# Nanobody variants against PSB27-H1

An arginine projects from a helical face of PSB27-H1, a chloroplast photosystem II repair protein from Arabidopsis thaliana, beside a stretch of small and aromatic residues. This face is the target of a 118-residue nanobody. All structures and outcomes here are computed, and none is a laboratory measurement.

Target sequence: AEDEEYIKDTSAVISKVRSTLSMQKTDPNVADAVAELREASNSWVAKYRKEKALLGKASFRDIYSALNAVSGHYVSFGPTAPIPAKRKARILEEMETAEKALTRGR

Starting nanobody: EVQLVESGGGVVQPGRSLRLSCAASGFSLSSFWMHWVRQAPGKGLEWIGNIFDEAPPKYNPSLKSLVTISRDDSTNTLYLQMNSLRAEDTAIYYCARDDLGNIAEGYWGKGTLVTVSS

Co-folded model of the target and the binder:
Amino acid sequence: AEDEEYIKDTSAVISKVRSTLSMQKTDPNVADAVAELREASNSWVAKYRKEKALLGKASFRDIYSALNAVSGHYVSFGPTAPIPAKRKARILEEMETAEKALTRGR
Amino acid sequence: EVQLVESGGGVVQPGRSLRLSCAASGFSLSSFWMHWVRQAPGKGLEWIGNIFDEAPPKYNPSLKSLVTISRDDSTNTLYLQMNSLRAEDTAIYYCARDDLGNIAEGYWGKGTLVTVSS
């Protein structure tokens, strides 16, 4: 029920982050992808941030941290500015850790 | 629970330096975009700069030569070093954690007052 919905929604956001961050700088769709990711991020946070049962989950903490890192970058530098490789690697590592925790109910 | 507590404000003479602290609890400072913002009496909010991960801080161009933002991850504390203070630097200074890049909707401390007066 709610656990299934959380897993589904969180997996979708993880996928959107991965697809957006894999785009080439010159891809004409980058700005649209970033806008879609921002909408997905806002929706996910609005839905789950106030759920006390989730605040203790590693999956929530790691995804929320990753979404803030990504969103802050694009706000600071614009939607077409590529995320630096070191920062990107850390974001993707956080998402992988979150995905593993998510599949284990954590 | 997320909490931010600024400290280090007070009355200081023009030309002096001052370091403000922001103690954070409930989250790791290194994982979020953190900002310093100030509000002079009767004025709007003025963004000072931000810091995230190991990258150098970003500053308001008009303040860049006067301020330095740093972070001590072992104590989870954010710092604002201000040099050559002038009367126009009198303000309440806030630290803030943005929410998905939105500073206004983020978490704010209650602020610390800096008064630059002879």

Residues are numbered sequentially along each chain, with no antibody numbering scheme. Every mutation is in the nanobody, whose binding loops are CDR1, CDR2 and CDR3. Each variant is made from, and compared with, the best design so far, called the template.

## F52L

F52 in CDR2 rests against target A69 and R87. What happens when leucine replaces its aromatic ring?

Prediction: The variant ranks higher and becomes the template. L52 touches the same two residues, while binder E54 gains contact with target K86 and binder W33 loses contact with target S76. A smaller hydrophobic side chain seems sufficient here, and may let its neighbours settle more comfortably.

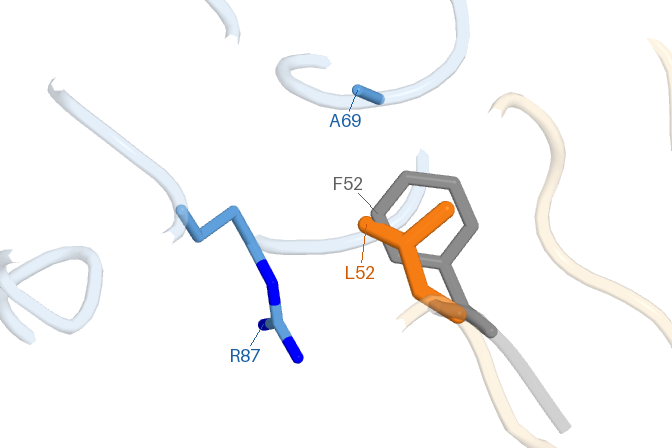
F52L beside target A69 and R87, with the old side chain in gray, the new one in orange and target residues in blue. Dashes in these pictures mark polar contacts in a single prediction; the discussion ignores those that don't recur across predictions.

## W33N

W33 in CDR1 hydrogen-bonds to the backbone of target A69 and lies across A69, G72, H73, F77 and R87. How does asparagine fare in its place?

Prediction: Predicted binding is far weaker, and the template keeps W33. N33 forms a hydrogen bond to target S76, but the broad packing disappears, and binder L52 shifts from target A69 and R87 to G72. A small polar group probably cannot make up for the lost nonpolar cover on this helix.

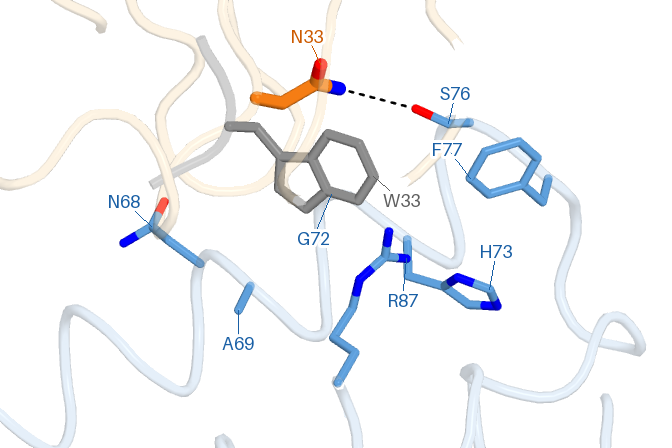
W33N with target N68, A69, G72, H73, S76, F77 and R87.

## E54Y, K58L and L100N

In CDR2, E54 forms a salt bridge with target K86, and K58 touches target F77 and hydrogen-bonds to the S76 backbone. L100 in CDR3 nestles among target N42, V45, L67, N68 and S71, its backbone bonding to R38 and N68. What follows from changing all three?

Prediction: This combination comes out behind and is dropped. The nanobody docks differently, with Y54 bonding to the backbone of target R49 and touching K52 and L55. L58 meets target R61, and N100 only grazes target N42, A46 and R49. Losing two charges and a hydrophobic anchor may undermine the original arrangement, though no single mutation can be blamed.

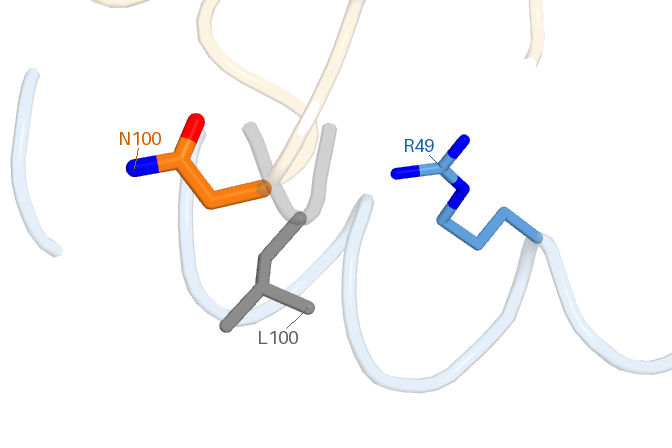
L100N near target R49, with the old binder laid onto the new pose.

## D53S

D53 in CDR2 pairs its negative charge with target R87. What is the effect of a neutral serine?

Prediction: Predicted affinity falls sharply, so D53 stays. The nanobody can no longer be placed reliably on the target. Serine cannot form a salt bridge, which suggests that this charge pair helps hold the loop in position.

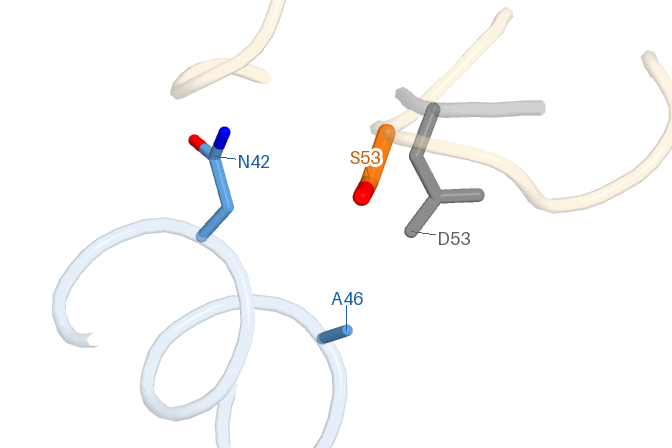
D53S with target N42 and A46, with the old binder laid onto the new pose.

## E54W

Binder E54 lies against target K86 and forms a salt bridge with it. How does the design respond to tryptophan here?

Prediction: The variant is far inferior by the score and is set aside. Its placement is too uncertain for new contacts to be read. The target's K86, R87 and R90 make this region positive, so it plausibly suits an acid better than a bulky, neutral ring.

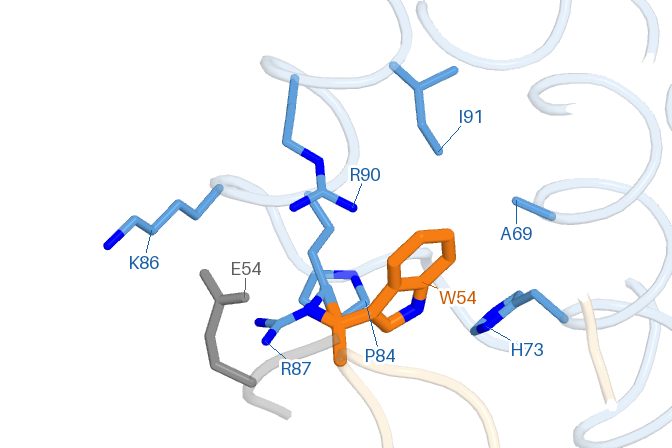
E54W with target A69, H73, P84, K86, R87, R90 and I91.

## L52D

L52 in CDR2 touches target A69 and R87. What if aspartate brings a negative charge next to that arginine?

Prediction: The design ranks much lower, and leucine is retained. No dependable bound arrangement emerges. Both phenylalanine and leucine pack here, so the likely problem is the cost of stripping water from a charge at a site that favors nonpolar contact.

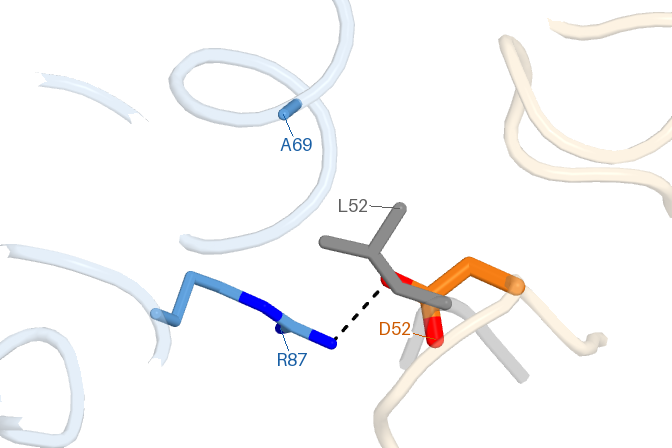
L52D beside target A69 and R87.

## S30D, S31Y and W33L

In CDR1, S30 has no consistent partner, S31 bonds through its backbone to target S65, and W33 covers target A69, G72, H73, F77 and R87. How do aspartate, tyrosine and leucine compare?

Prediction: Predicted binding is stronger, and all three mutations enter the template. D30 forms a salt bridge with target R90. Y31 packs against target S65, R90 and E94 and shares a backbone hydrogen bond with A69. The backbones of both new residues also bond to target R87, while L33 merely brushes target G72, V75 and S76.

Nearby, binder L52 moves onto target G72 and H73, binder A55 reaches target F77, and binder N50 loses its bond to target S76. The new contacts may more than repay the loss of tryptophan, but the contribution of each mutation is unresolved.

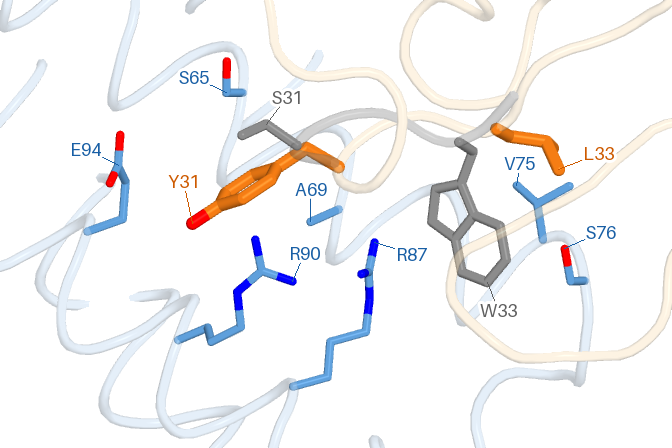
S31Y and W33L with target S65, A69, V75, S76, R87, R90 and E94.

## F32K, D53E and L100R

Binder F32 lies against target Y64, S65 and N68, and binder D53 pairs with target R87. Binder L100 sits among target S41, V45, L67, N68 and S71. What comes of two added positive charges and a longer acid?

Prediction: The variant comes out far behind, leaving the template unchanged. It has no trustworthy docking position. Putting charges at two hydrophobic packing positions is a plausible cause, although glutamate's extra length could also disturb the salt bridge.

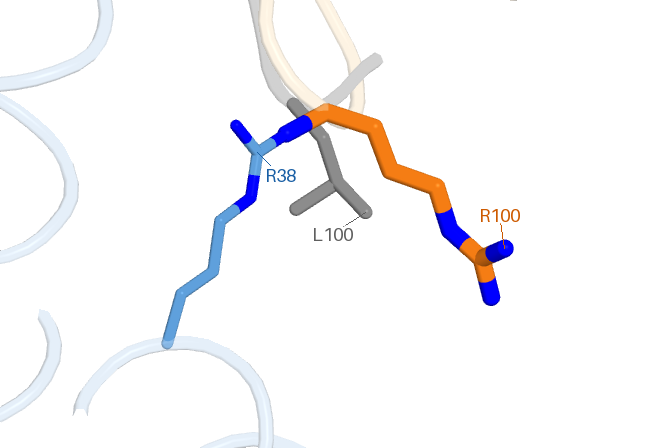
L100R near target R38, with the old binder laid onto the new pose.

## K58Y

K58 in CDR2 donates a hydrogen bond to the backbone of target S76. What does tyrosine do there?

Prediction: Predicted affinity falls, and K58 remains. Y58 preserves the hydrogen bond and adds packing against target S76 and F77, while binder Y31 and L52 gain contact with target A66 and R87, respectively. These gains do not explain the result, and they show that more contact need not improve a design.

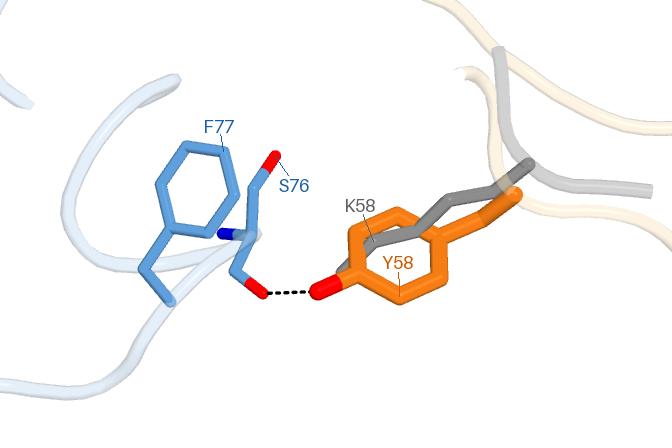
K58Y beside target S76 and F77.

## L33N, L52Q and D99L

Binder L33 lightly touches target G72, V75 and S76, and binder L52 rests on target G72 and H73. D99 in CDR3 forms a salt bridge with target R49 and a hydrogen bond with Y64. What happens when the leucines turn polar and the acid turns nonpolar?

Prediction: By the score, this variant is greatly inferior, and it is not carried forward. The model finds no convincing way to seat it. Reduced hydrophobic cover around target G72 would fit the earlier W33N and L52D results, but the effect of D99L cannot be separated out.

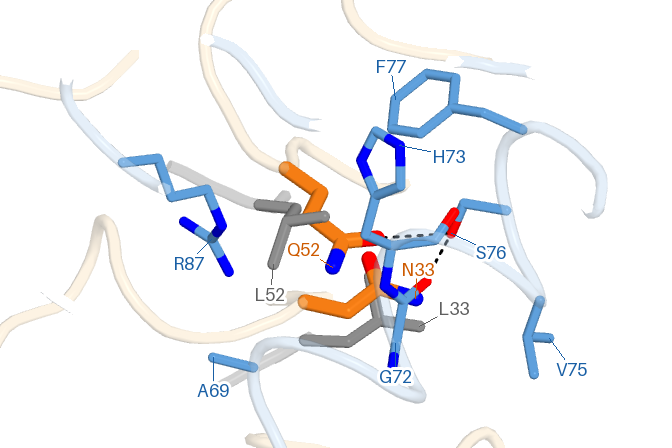
L52Q and L33N with target A69, G72, H73, V75, S76, F77 and R87.

## D99F

Binder D99 makes polar links to target R49 and Y64. How does phenylalanine compare when it is the only mutation?

Prediction: The two designs rank about level, and the template keeps D99. F99 packs against target V45, R49 and Y64, while binder F32 loses its contact with that tyrosine. Nonpolar packing appears to make up for the lost polar bonds, so a charge is not essential here.

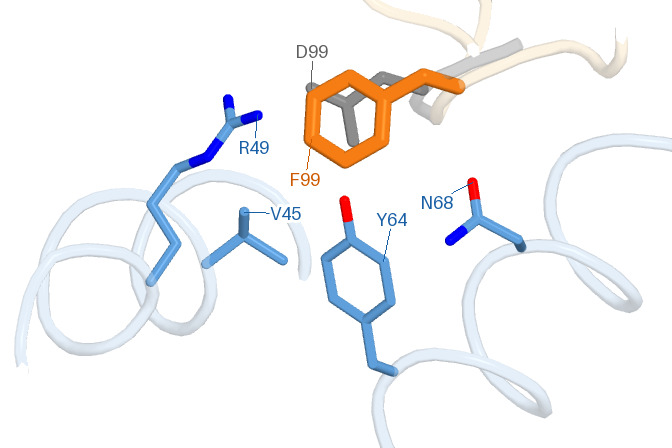
D99F with target V45, R49, Y64 and N68.

## G101N

G101 in CDR3 only skims target S71 and V75. What is the result of giving it an asparagine side chain?

Prediction: The variant ranks lower, so glycine stays. N101 contacts target V75. Among other shifts, binder D30 and Y31 lose backbone bonds to target R87 and A69, respectively. The contacts give no clear cause, but the loop may benefit from glycine's small size or backbone freedom.

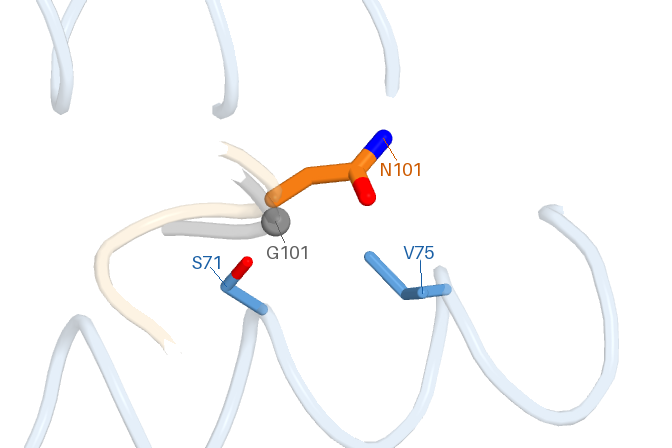
G101N beside target S71 and V75.

## R97M

R97, at the base of CDR3, makes only glancing contact with target Y64. What if it becomes methionine, which is long but uncharged?

Prediction: Predicted affinity is essentially unchanged, and the mutation is not adopted. M97 has no persistent target contact. Binder Y31 trades target S65 for I91, binder K58 touches target F77, and the backbone of binder G101 bonds to target S71. Two CDR1 backbone bonds, to target R87 and A69, are lost, so gains and losses may cancel.

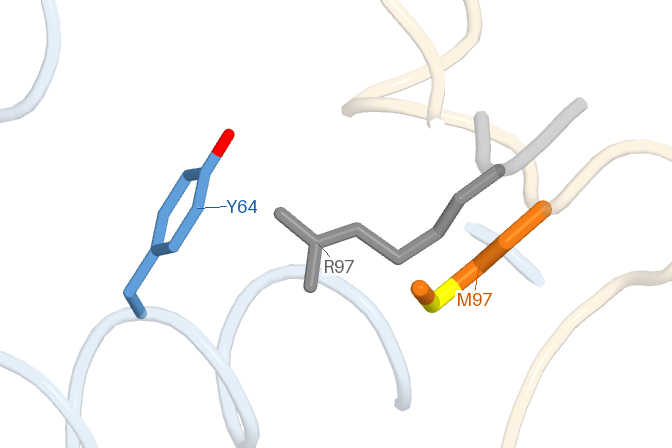
R97M near target Y64.

## R97V

Binder R97 still sits just within reach of target Y64. How does a short, branched valine fare?

Prediction: Valine comes out ahead, and this variant becomes the template. V97 makes no lasting contact with the target. Binder Y31 gains target I91 and binder G101 bonds to target S71, while CDR1 loses the same contacts as with methionine. Because the two variants shift so similarly, the contacts do not explain valine's advantage. It may support the base of the loop better.

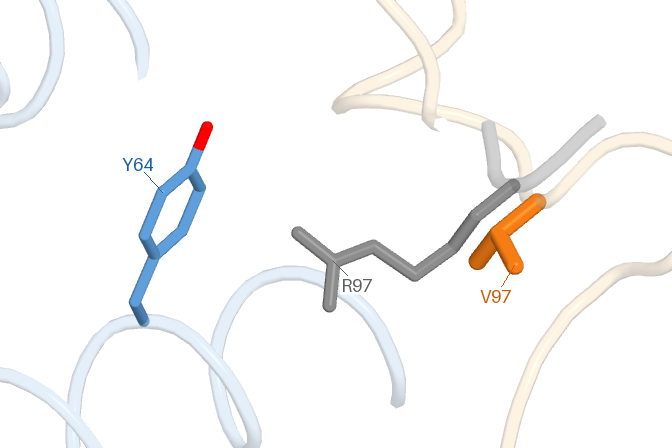
R97V near target Y64.

## The final design

The best design overall carries S30D, S31Y, W33L, F52L and R97V. It ranks far higher than the starting nanobody, and its interface is predicted with confidence.

Final nanobody: EVQLVESGGGVVQPGRSLRLSCAASGFSLDYFLMHWVRQAPGKGLEWIGNILDEAPPKYNPSLKSLVTISRDDSTNTLYLQMNSLRAEDTAIYYCAVDDLGNIAEGYWGKGTLVTVSS

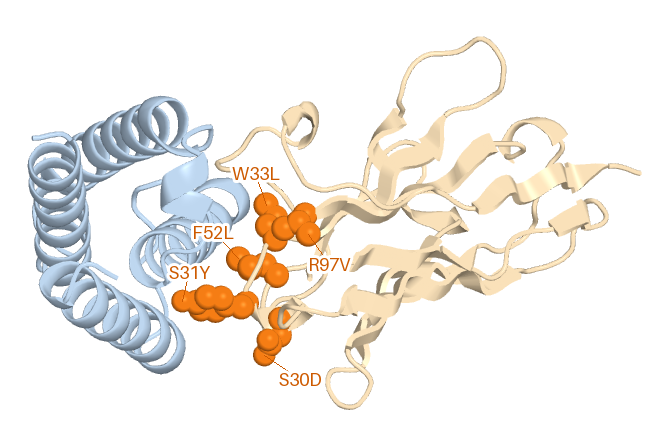
The whole final complex, with the target in pale blue, the binder in pale orange and side chains that differ from the start as orange spheres.

## What does this target want from a binder?

The predictions favor acids facing the target's basic patch. Binder D53 pairs with target R87 and binder D30 with target R90, and glutamate is much preferred to tryptophan at binder position 54. Alongside them, binder Y31 lies against target A69, R90, I91 and E94, and hydrogen-bonds to E94.

Across the neighbouring helical surface, they favor nonpolar side chains. Binder L33 and L52 cover the area around target G72, binder A55 meets target F77, and binder F32 rests on target S65 and N68. Binder L100 fits among target S41, V45, L67 and N68. The case for F32 and L100 is less direct, since they change only alongside other residues.

Elsewhere in the binder, the predictions prefer lysine to tyrosine at 58, glycine to asparagine at 101, and valine to arginine or methionine at 97. Position 99 accepts either aspartate or phenylalanine. The changes they most disfavor are removing the acid at 53, putting a bulky ring at 54, and placing polar or charged side chains where the nanobody relies on hydrophobic packing, most clearly at 33 and 52.